# Designing a minibinder against a nucleotidyltransferase-domain protein from Gimesia chilikensis

The target is a polymerase nucleotidyl transferase domain-containing protein from Gimesia chilikensis; the sequence used here may be one domain of it. Proteins of this family typically transfer nucleotides onto other molecules.

Target sequence: MKARRLHTTLDAFQEAAEVIRKYAGKYGDDIICHGGRAKGKLTDFDFAVRVSPEEFEKLIRKRFGNPNPGSAKFRTMEEAIRQGRIHAGEAGLRGLRNKLIKILGDYVDPGVDKKIDISIIRRGFKFDKGPRVPILP

The site combines greasy and charged surface. One target helix offers L6, H7, L10, F13 and A17, and strand residues C33 and F45 lie beside it. Around them run two loops: a basic one with R37, K39 and K41, and a proline-rich one from G130 to P137.

The binder is an 85-residue minibinder.

Starting design: MSEIEKKIEKVAKKIEELYEKKPEEVTKEEIEELKKEVEELSEELKEKGLIKVDLKLEYDDTDASKIEMLANHYNLKKVLKRIRQ

Modelled complex:
């Protein structure tokens, strides 16, 4: 039983890491998995590509353009800037997040399958704090 | 198999062994030993130019340690693949 779970979980993580590199590597090589305390559950798989503050600003402009004040897009842009985080949907990574959910979903606690995510984060800001583990290129 | 490859395989195997145990079966001494081995291997890999960032196993929390074990297992397999190609 334990040996079977070990192989399945290790293989699943390896597959997840490979698809993250394939589809998110375009944003950079500084890819991490956040530690187990994110979102209050220790089985979370929160992935991120860390980018420099300068690169983060460029990505904000590229992904959001110049939205009209008061629009939903403008509010989402303001939130991303305030948080130092661009969610998978705004980063063009929704397909990747869906793949990660499929690959890793069996290894999170019941009722917490939303705890598999990927984002772009500003290095040194709010979401670049606390436990993290590199995922090598 | 080169000496560094043997070290990588040894640490990866130890991760597999500890990852599979129930939390109550893993002693603090075993976690500290793995942490030391990962850190020592990480330093050697950096000296040889095989990695650019430290590999670490920093947390005593069993669940947080398991996430580090998964990631570091992947990382070590990745280094092996690069050496062998």

Its helix 1 lays E16, Y19 and E20 against the target's L6. Its helix 3 supplies L70, A71, H73, Y74, N75 and K78, with L70 and Y74 both meeting F13. Every complex described here is a computed model, and each verdict on binding is read from such models, not from an experiment.

## I51F, L70F and Y74R

The first round changes three binder residues. I51, in a loop, only grazes the target's L136. On helix 3, L70 nestles among T9, L10, F13 and F45, while Y74 covers F13, Q14, A17 and I135. The mutations enlarge the first two side chains and replace the tyrosine with a positively charged arginine.

The triple mutant is predicted to bind much worse, so the starting design remains the working design. The model no longer places these residues reliably. A charge at 74, facing a largely greasy patch, is a plausible contributor, but the three changes can't be separated.

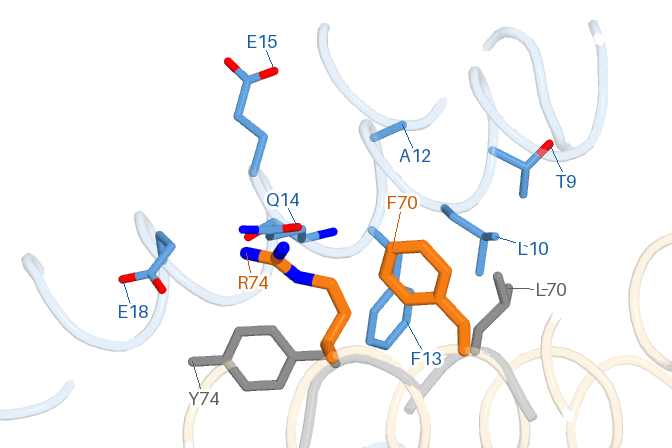
Close-up of Y74R and L70F, with the variant laid onto the earlier design's pose: old side chains gray, new ones orange, and target residues including T9, L10, F13 and Q14 in blue. The close-ups each come from a single predicted structure, whose polar contacts are dashed; the text goes by what most predictions agree on, which may be fewer bonds.

## L70N, A71L and H73V

This round stays on helix 3. L70 is the residue set among T9, L10, F13 and F45; its neighbor A71 touches F13 and V133, and H73 rests on L10. The mutations make position 70 polar, position 71 bulkier and position 73 aliphatic.

The predicted effect is strongly negative, and the working design stays as it was. Again the modelled placement is unreliable, so there are no new contacts to interpret. Asparagine is a poor chemical match for the greasy surroundings of L70, which may be part of the problem.

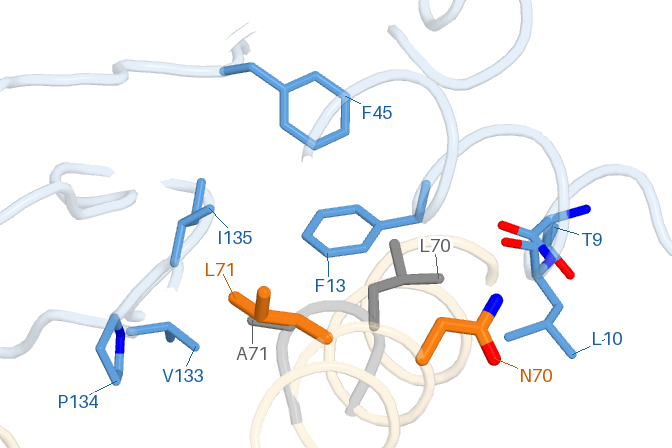
Close-up of L70N and A71L, with target residues including L10, F13, F45 and V133.

## L70M, A71R and K78I

Here L70 becomes another greasy residue, the small A71 becomes a long, charged one, and K78, which lies against the target's P137 near the end of helix 3, becomes isoleucine.

This combination is predicted to bind worse, and it is not carried forward. The binder shifts in the model. M70 reaches T8, L10 and F13, and R71 gains contacts with F13, P134 and I135 plus a side-chain H-bond to the backbone of L136. I78, however, leaves P137 and merely skims E18 and R21. Elsewhere Y19 loses L6, V53 loses P134 and E68 loses V133. The new contacts probably don't repay those losses.

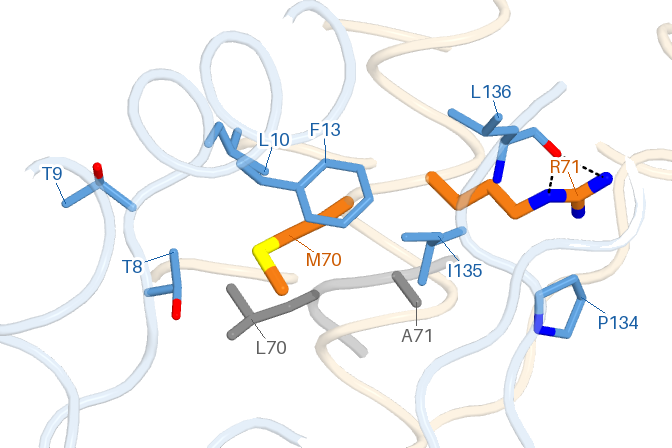
Close-up of L70M and A71R, with target residues including L10, F13, P134 and L136.

## Y74F

A single mutation now removes only the hydroxyl of Y74, the helix 3 residue lying over F13, Q14, A17 and I135.

The change is predicted to be tolerated, with binding about the same, and the working design keeps its tyrosine. F74 touches the same four target residues. The aromatic ring, rather than the hydroxyl, therefore seems to do most of the work here.

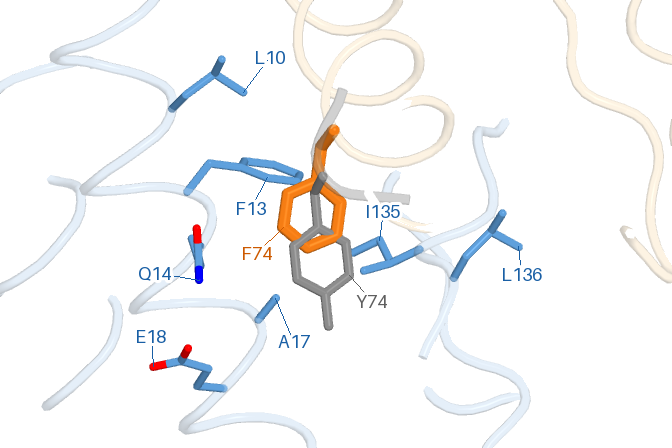
Close-up of Y74F, with target residues including F13, Q14, A17 and I135.

## P23A, A64S and H73Y

Three binder positions change together. P23 sits in a loop without a steady target contact, A64 sits in the loop before helix 3 and brushes G36, and H73 on helix 3 rests on L10.

The set is predicted to be advantageous, and all three mutations enter the working design. Y73 keeps L10 and adds L6 and H7, whereas A23 and S64 make only glancing contacts around the basic loop. K78 loses its firm hold on P137, apparently without much harm. The larger aromatic surface at 73 is the likeliest source of the gain, although this round doesn't isolate it.

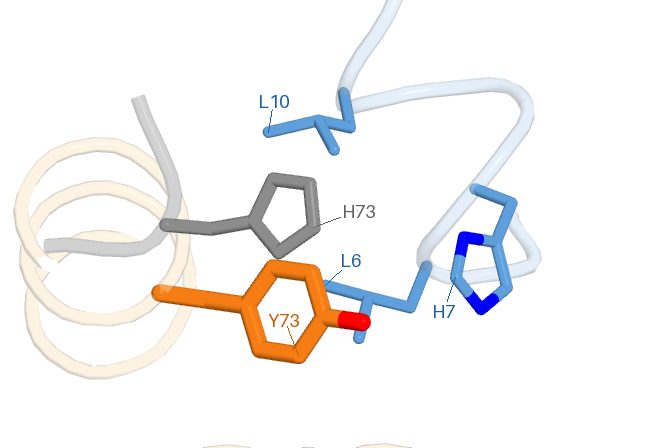
Close-up of H73Y, with target residues L6, H7 and L10.

## I67H

I67 lies near the start of helix 3, against the target's L42 and F45. The mutation swaps its aliphatic side chain for a polar imidazole.

The predicted effect is negative, and I67 stays. H67 still covers L42 and F45 and even gains a side-chain H-bond to the backbone of D44. Over on helix 1, though, E20 loses both R5 and its H-bond to the backbone of L6, and E16 slides from L6 to L10. A polar ring in a greasy setting probably costs more than the added H-bond returns.

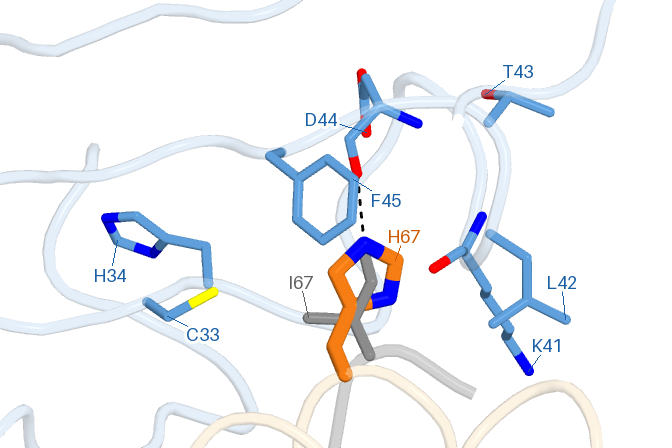
Close-up of I67H, with target residues including C33, L42, D44 and F45.

## Y19E

On helix 1, Y19 lays its ring against the target's L6. The mutation puts a negatively charged glutamate there.

The variant is predicted to bind much worse, and the working design is unchanged. E19 meets L10 instead of L6, and nearby E16 loses its contacts with L6 and H7, including its H-bond to H7. A charged group is a poor substitute for an aromatic one against leucine, which likely explains much of the drop.

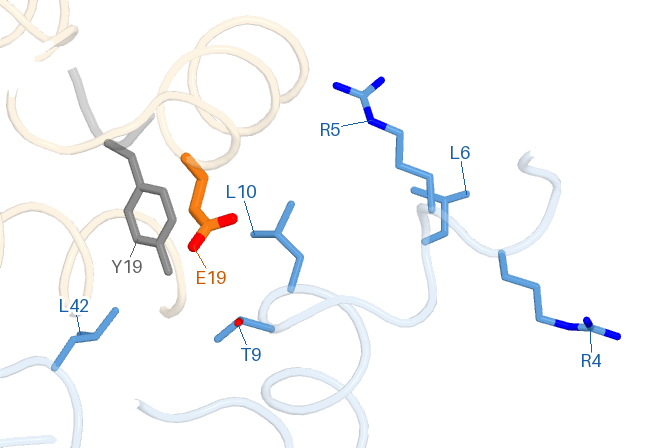
Close-up of Y19E, with target residues including R5, L6 and L10.

## E16V

One turn earlier on helix 1, E16 touches L6 and H7 and forms an H-bond to H7. Valine would keep some greasy surface but no polar group.

This mutation is predicted to be damaging, and E16 is retained. V16 only skims L6, and H7 is left without its partner. The lost H-bond is the natural explanation.

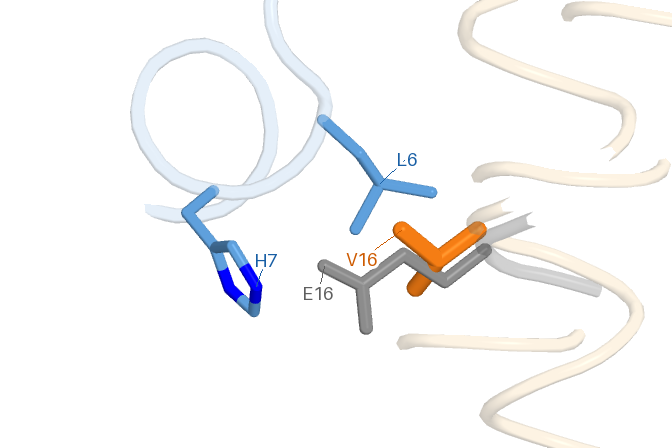
Close-up of E16V, with target residues L6 and H7.

## S65V

S65 sits in the loop just before helix 3 and has no steady target contact in the current model. Valine replaces its small polar side chain with a greasy one.

Binding is predicted to be worse, so the serine stays. V65 makes no steady contact either. The visible changes are remote: E16 trades L6 and H7 for L10, Y19 loses L6, and Y74 gains a side-chain H-bond to the backbone of L136. The contacts at 65 itself don't explain the result.

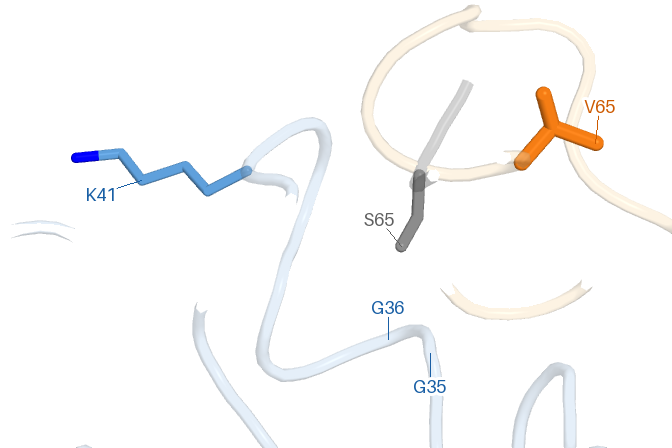
Close-up of S65V, with target residues G35, G36 and K41.

## Y73L

This mutation tests the tyrosine now at position 73, which spans L6, H7 and L10. Leucine is greasy too, but smaller and not aromatic.

The predicted effect is strongly negative, and Y73 remains. The model gives no dependable placement for L73. Greasiness alone evidently isn't enough here, and the tyrosine's ring, its hydroxyl or both seem to matter.

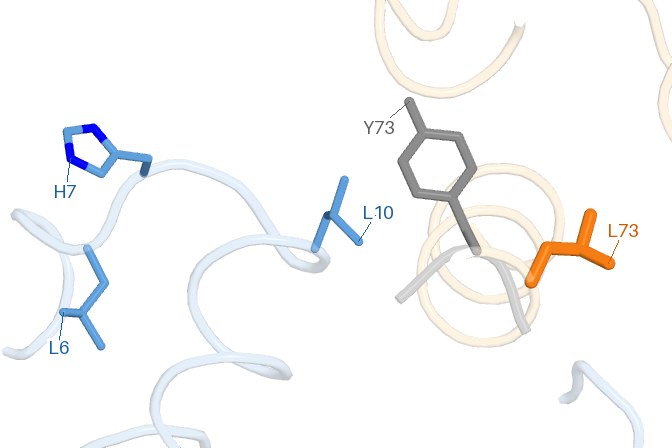
Close-up of Y73L, with target residues L6, H7 and L10.

## I51S, Y59K and K78D

Three peripheral binder residues change at once. In loops, I51 grazes L136 and Y59 grazes R37; at the end of helix 3, K78 lightly meets L136 and P137.

Together they are predicted to be severely damaging, and none is kept. S51 and K59 have no steady target contact, and D78 just reaches P137. The binder also shifts: Y73 loses H7, and N75 loses L136 along with its H-bond to that residue's backbone. Losing the N75 anchor may account for part of the fall, but no single mutation can be blamed.

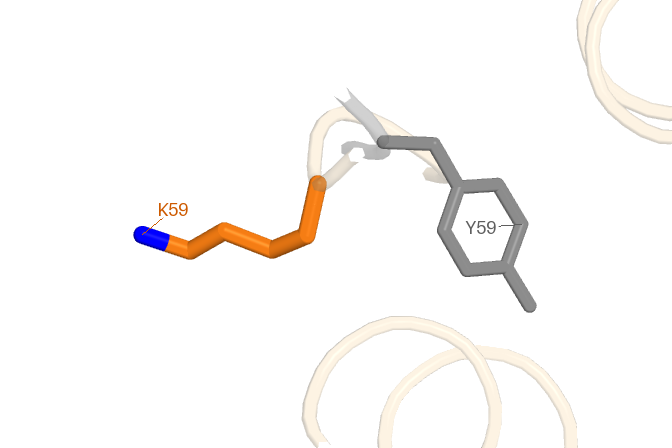
Close-up of Y59K, with the old binder laid onto the new pose; no target residue is close enough to be drawn.

## Y74L

Position 74 returns, this time with the ring removed. Y74 currently covers L10, F13, Q14, A17 and I135, and leucine offers a smaller aliphatic side chain.

The variant is predicted to bind much worse, leaving Y74 in place. L74 holds F13, Q14 and A17 but gives up L10 and I135. The binder shifts, and E16 loses L6 and H7. Since phenylalanine was tolerated here in the earlier background, the aromatic ring looks like the feature that counts.

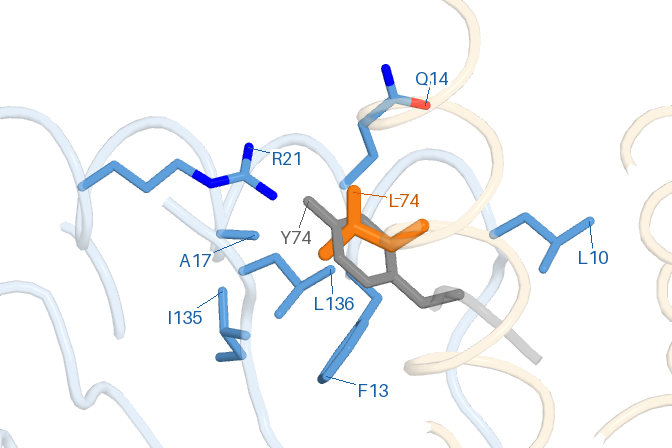
Close-up of Y74L, with target residues including L10, F13, A17 and I135.

## N72F

N72, on helix 3, makes only slight contact with the target's V133. Phenylalanine adds a large aromatic group.

The predicted effect is negative, and N72 stays. F72 gets no firmer grip on V133, while neighboring Y73 loses H7. Extra greasy bulk seems to earn nothing here, though the contacts only partly explain the penalty.

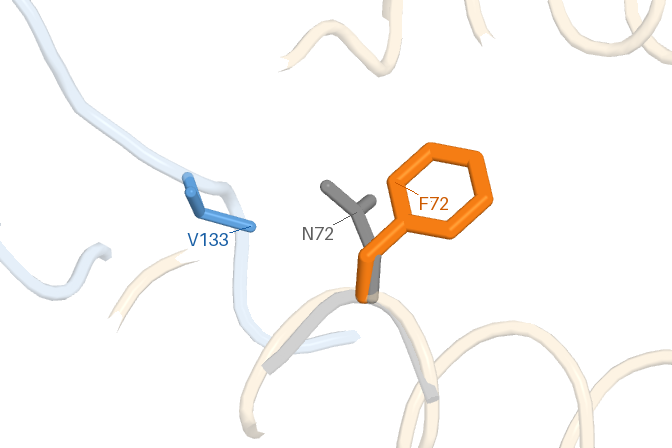
Close-up of N72F, with target residue V133.

## E58Y

E58, in a binder loop, sits against P131 in the target's proline-rich loop. The mutation trades a negative charge for an aromatic ring.

This one is predicted to bind better and becomes part of the working design. Y58 keeps P131 and adds R132. A broad ring probably covers the proline and the arginine side chain more fully than glutamate does.

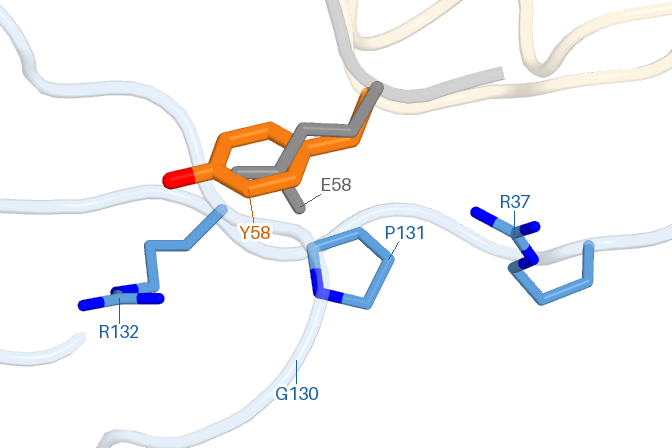
Close-up of E58Y, with target residues R37, G130, P131 and R132.

## E16D

E16 still touches L6 and H7 and H-bonds to H7. Aspartate keeps the negative charge on a side chain one carbon shorter.

The change is predicted to be severely damaging, and the glutamate stays. The residue's modelled placement becomes unreliable. Shorter reach toward H7 is a reasonable explanation, but it doesn't say why aspartate fares worse than valine did.

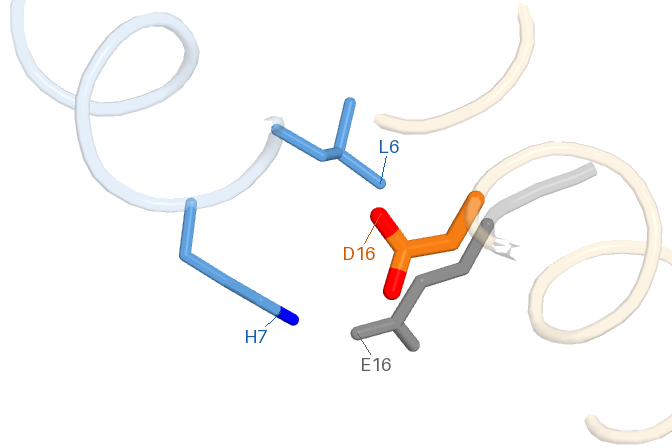
Close-up of E16D, with the variant laid onto the earlier design's pose and target residues L6 and H7.

## E20K, S64E and S65L

On helix 1, E20 lies against R5 and H-bonds to the backbone of L6. In the loop before helix 3, S64 brushes G40, and S65 now H-bonds to the backbone of G36. The mutations reverse one charge, add another and replace a polar residue with a greasy one.

The trio is predicted to bind much worse, and the working design stands. All three new side chains lack steady target contact, and K66 loses G40 while Y73 loses L6. Lysine at 20 would face R5 with like charge, a probable contributor among several.

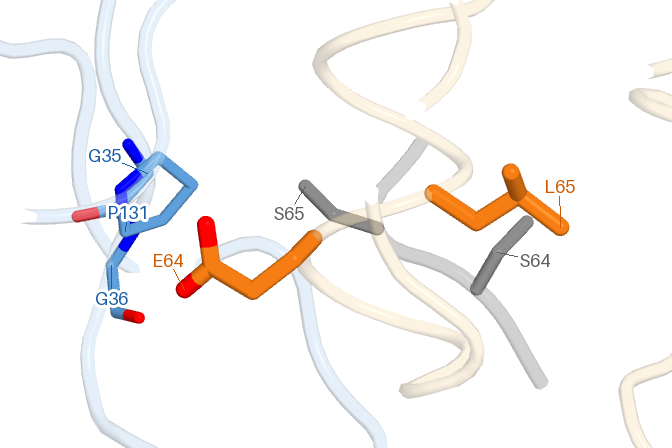
Close-up of S64E and S65L, with the old binder laid onto the new pose and target residues G35, G36 and P131.

## D63N

D63, in the same loop, lightly touches K39. Asparagine has nearly the same size but no charge.

The predicted effect is strongly negative, so D63 is kept. N63 brushes G40 and K41 instead. E20 loses its H-bond to the backbone of L6, K66 loses G40, and Y19 moves from L6 to T9 and L10. Losing a negative charge beside a basic loop is the likely reason, even though direct contact was slight.

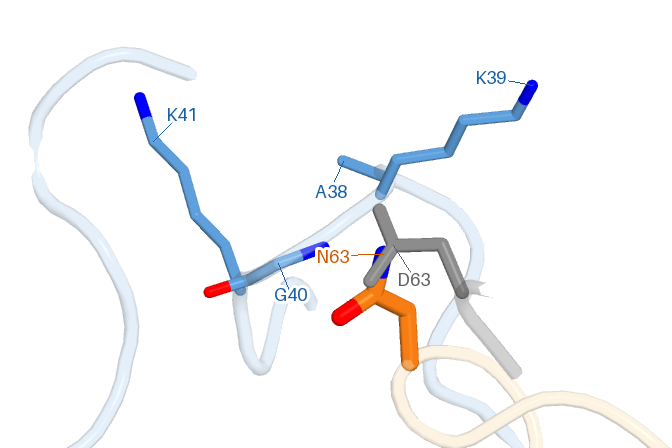
Close-up of D63N, with target residues A38, K39, G40 and K41.

## The final design

The best design overall is the start plus P23A, E58Y, A64S and H73Y, and it is predicted to bind far better than the start.

Final design: MSEIEKKIEKVAKKIEELYEKKAEEVTKEEIEELKKEVEELSEELKEKGLIKVDLKLYYDDTDSSKIEMLANYYNLKKVLKRIRQ

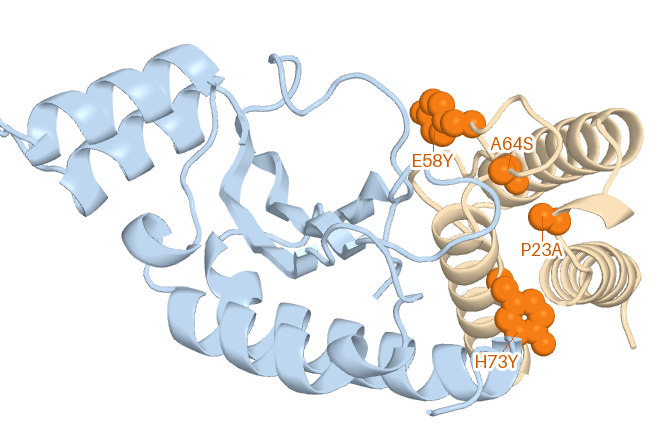
The whole final complex, with the target in pale blue, the binder in pale orange, and the side chains that differ from the start as orange spheres.

## What this target wants from a binder

The predictions favor aromatic side chains where the binder crosses the target's helix. Position 74 accepts tyrosine or phenylalanine against F13 and its neighbors, but not leucine. Position 73 favors tyrosine over leucine beside L6, H7 and L10, and Y19 should not become an acid. Position 58 gains from tyrosine against P131 and R132.

Greasy positions should stay greasy. I67 suits L42 and F45 better than histidine does. L70 fills the pocket around F13 and F45, and every set that replaced it did worse, though always alongside other mutations.

Polar residues matter where they have a specific partner. Glutamate at 16 serves H7, and neither a shorter acid nor valine replaces it. D63 should keep its negative charge near the basic loop. E20, which meets R5 and the backbone of L6, and N75, which H-bonds to the backbone of P134 and L136, look worth preserving, although neither has been tested alone. S65 is better left as serine than changed to valine.

What to avoid, then, is charge against the leucine-rich helix, lost charge near the basic loop, and added bulk at N72, where it finds no new grip.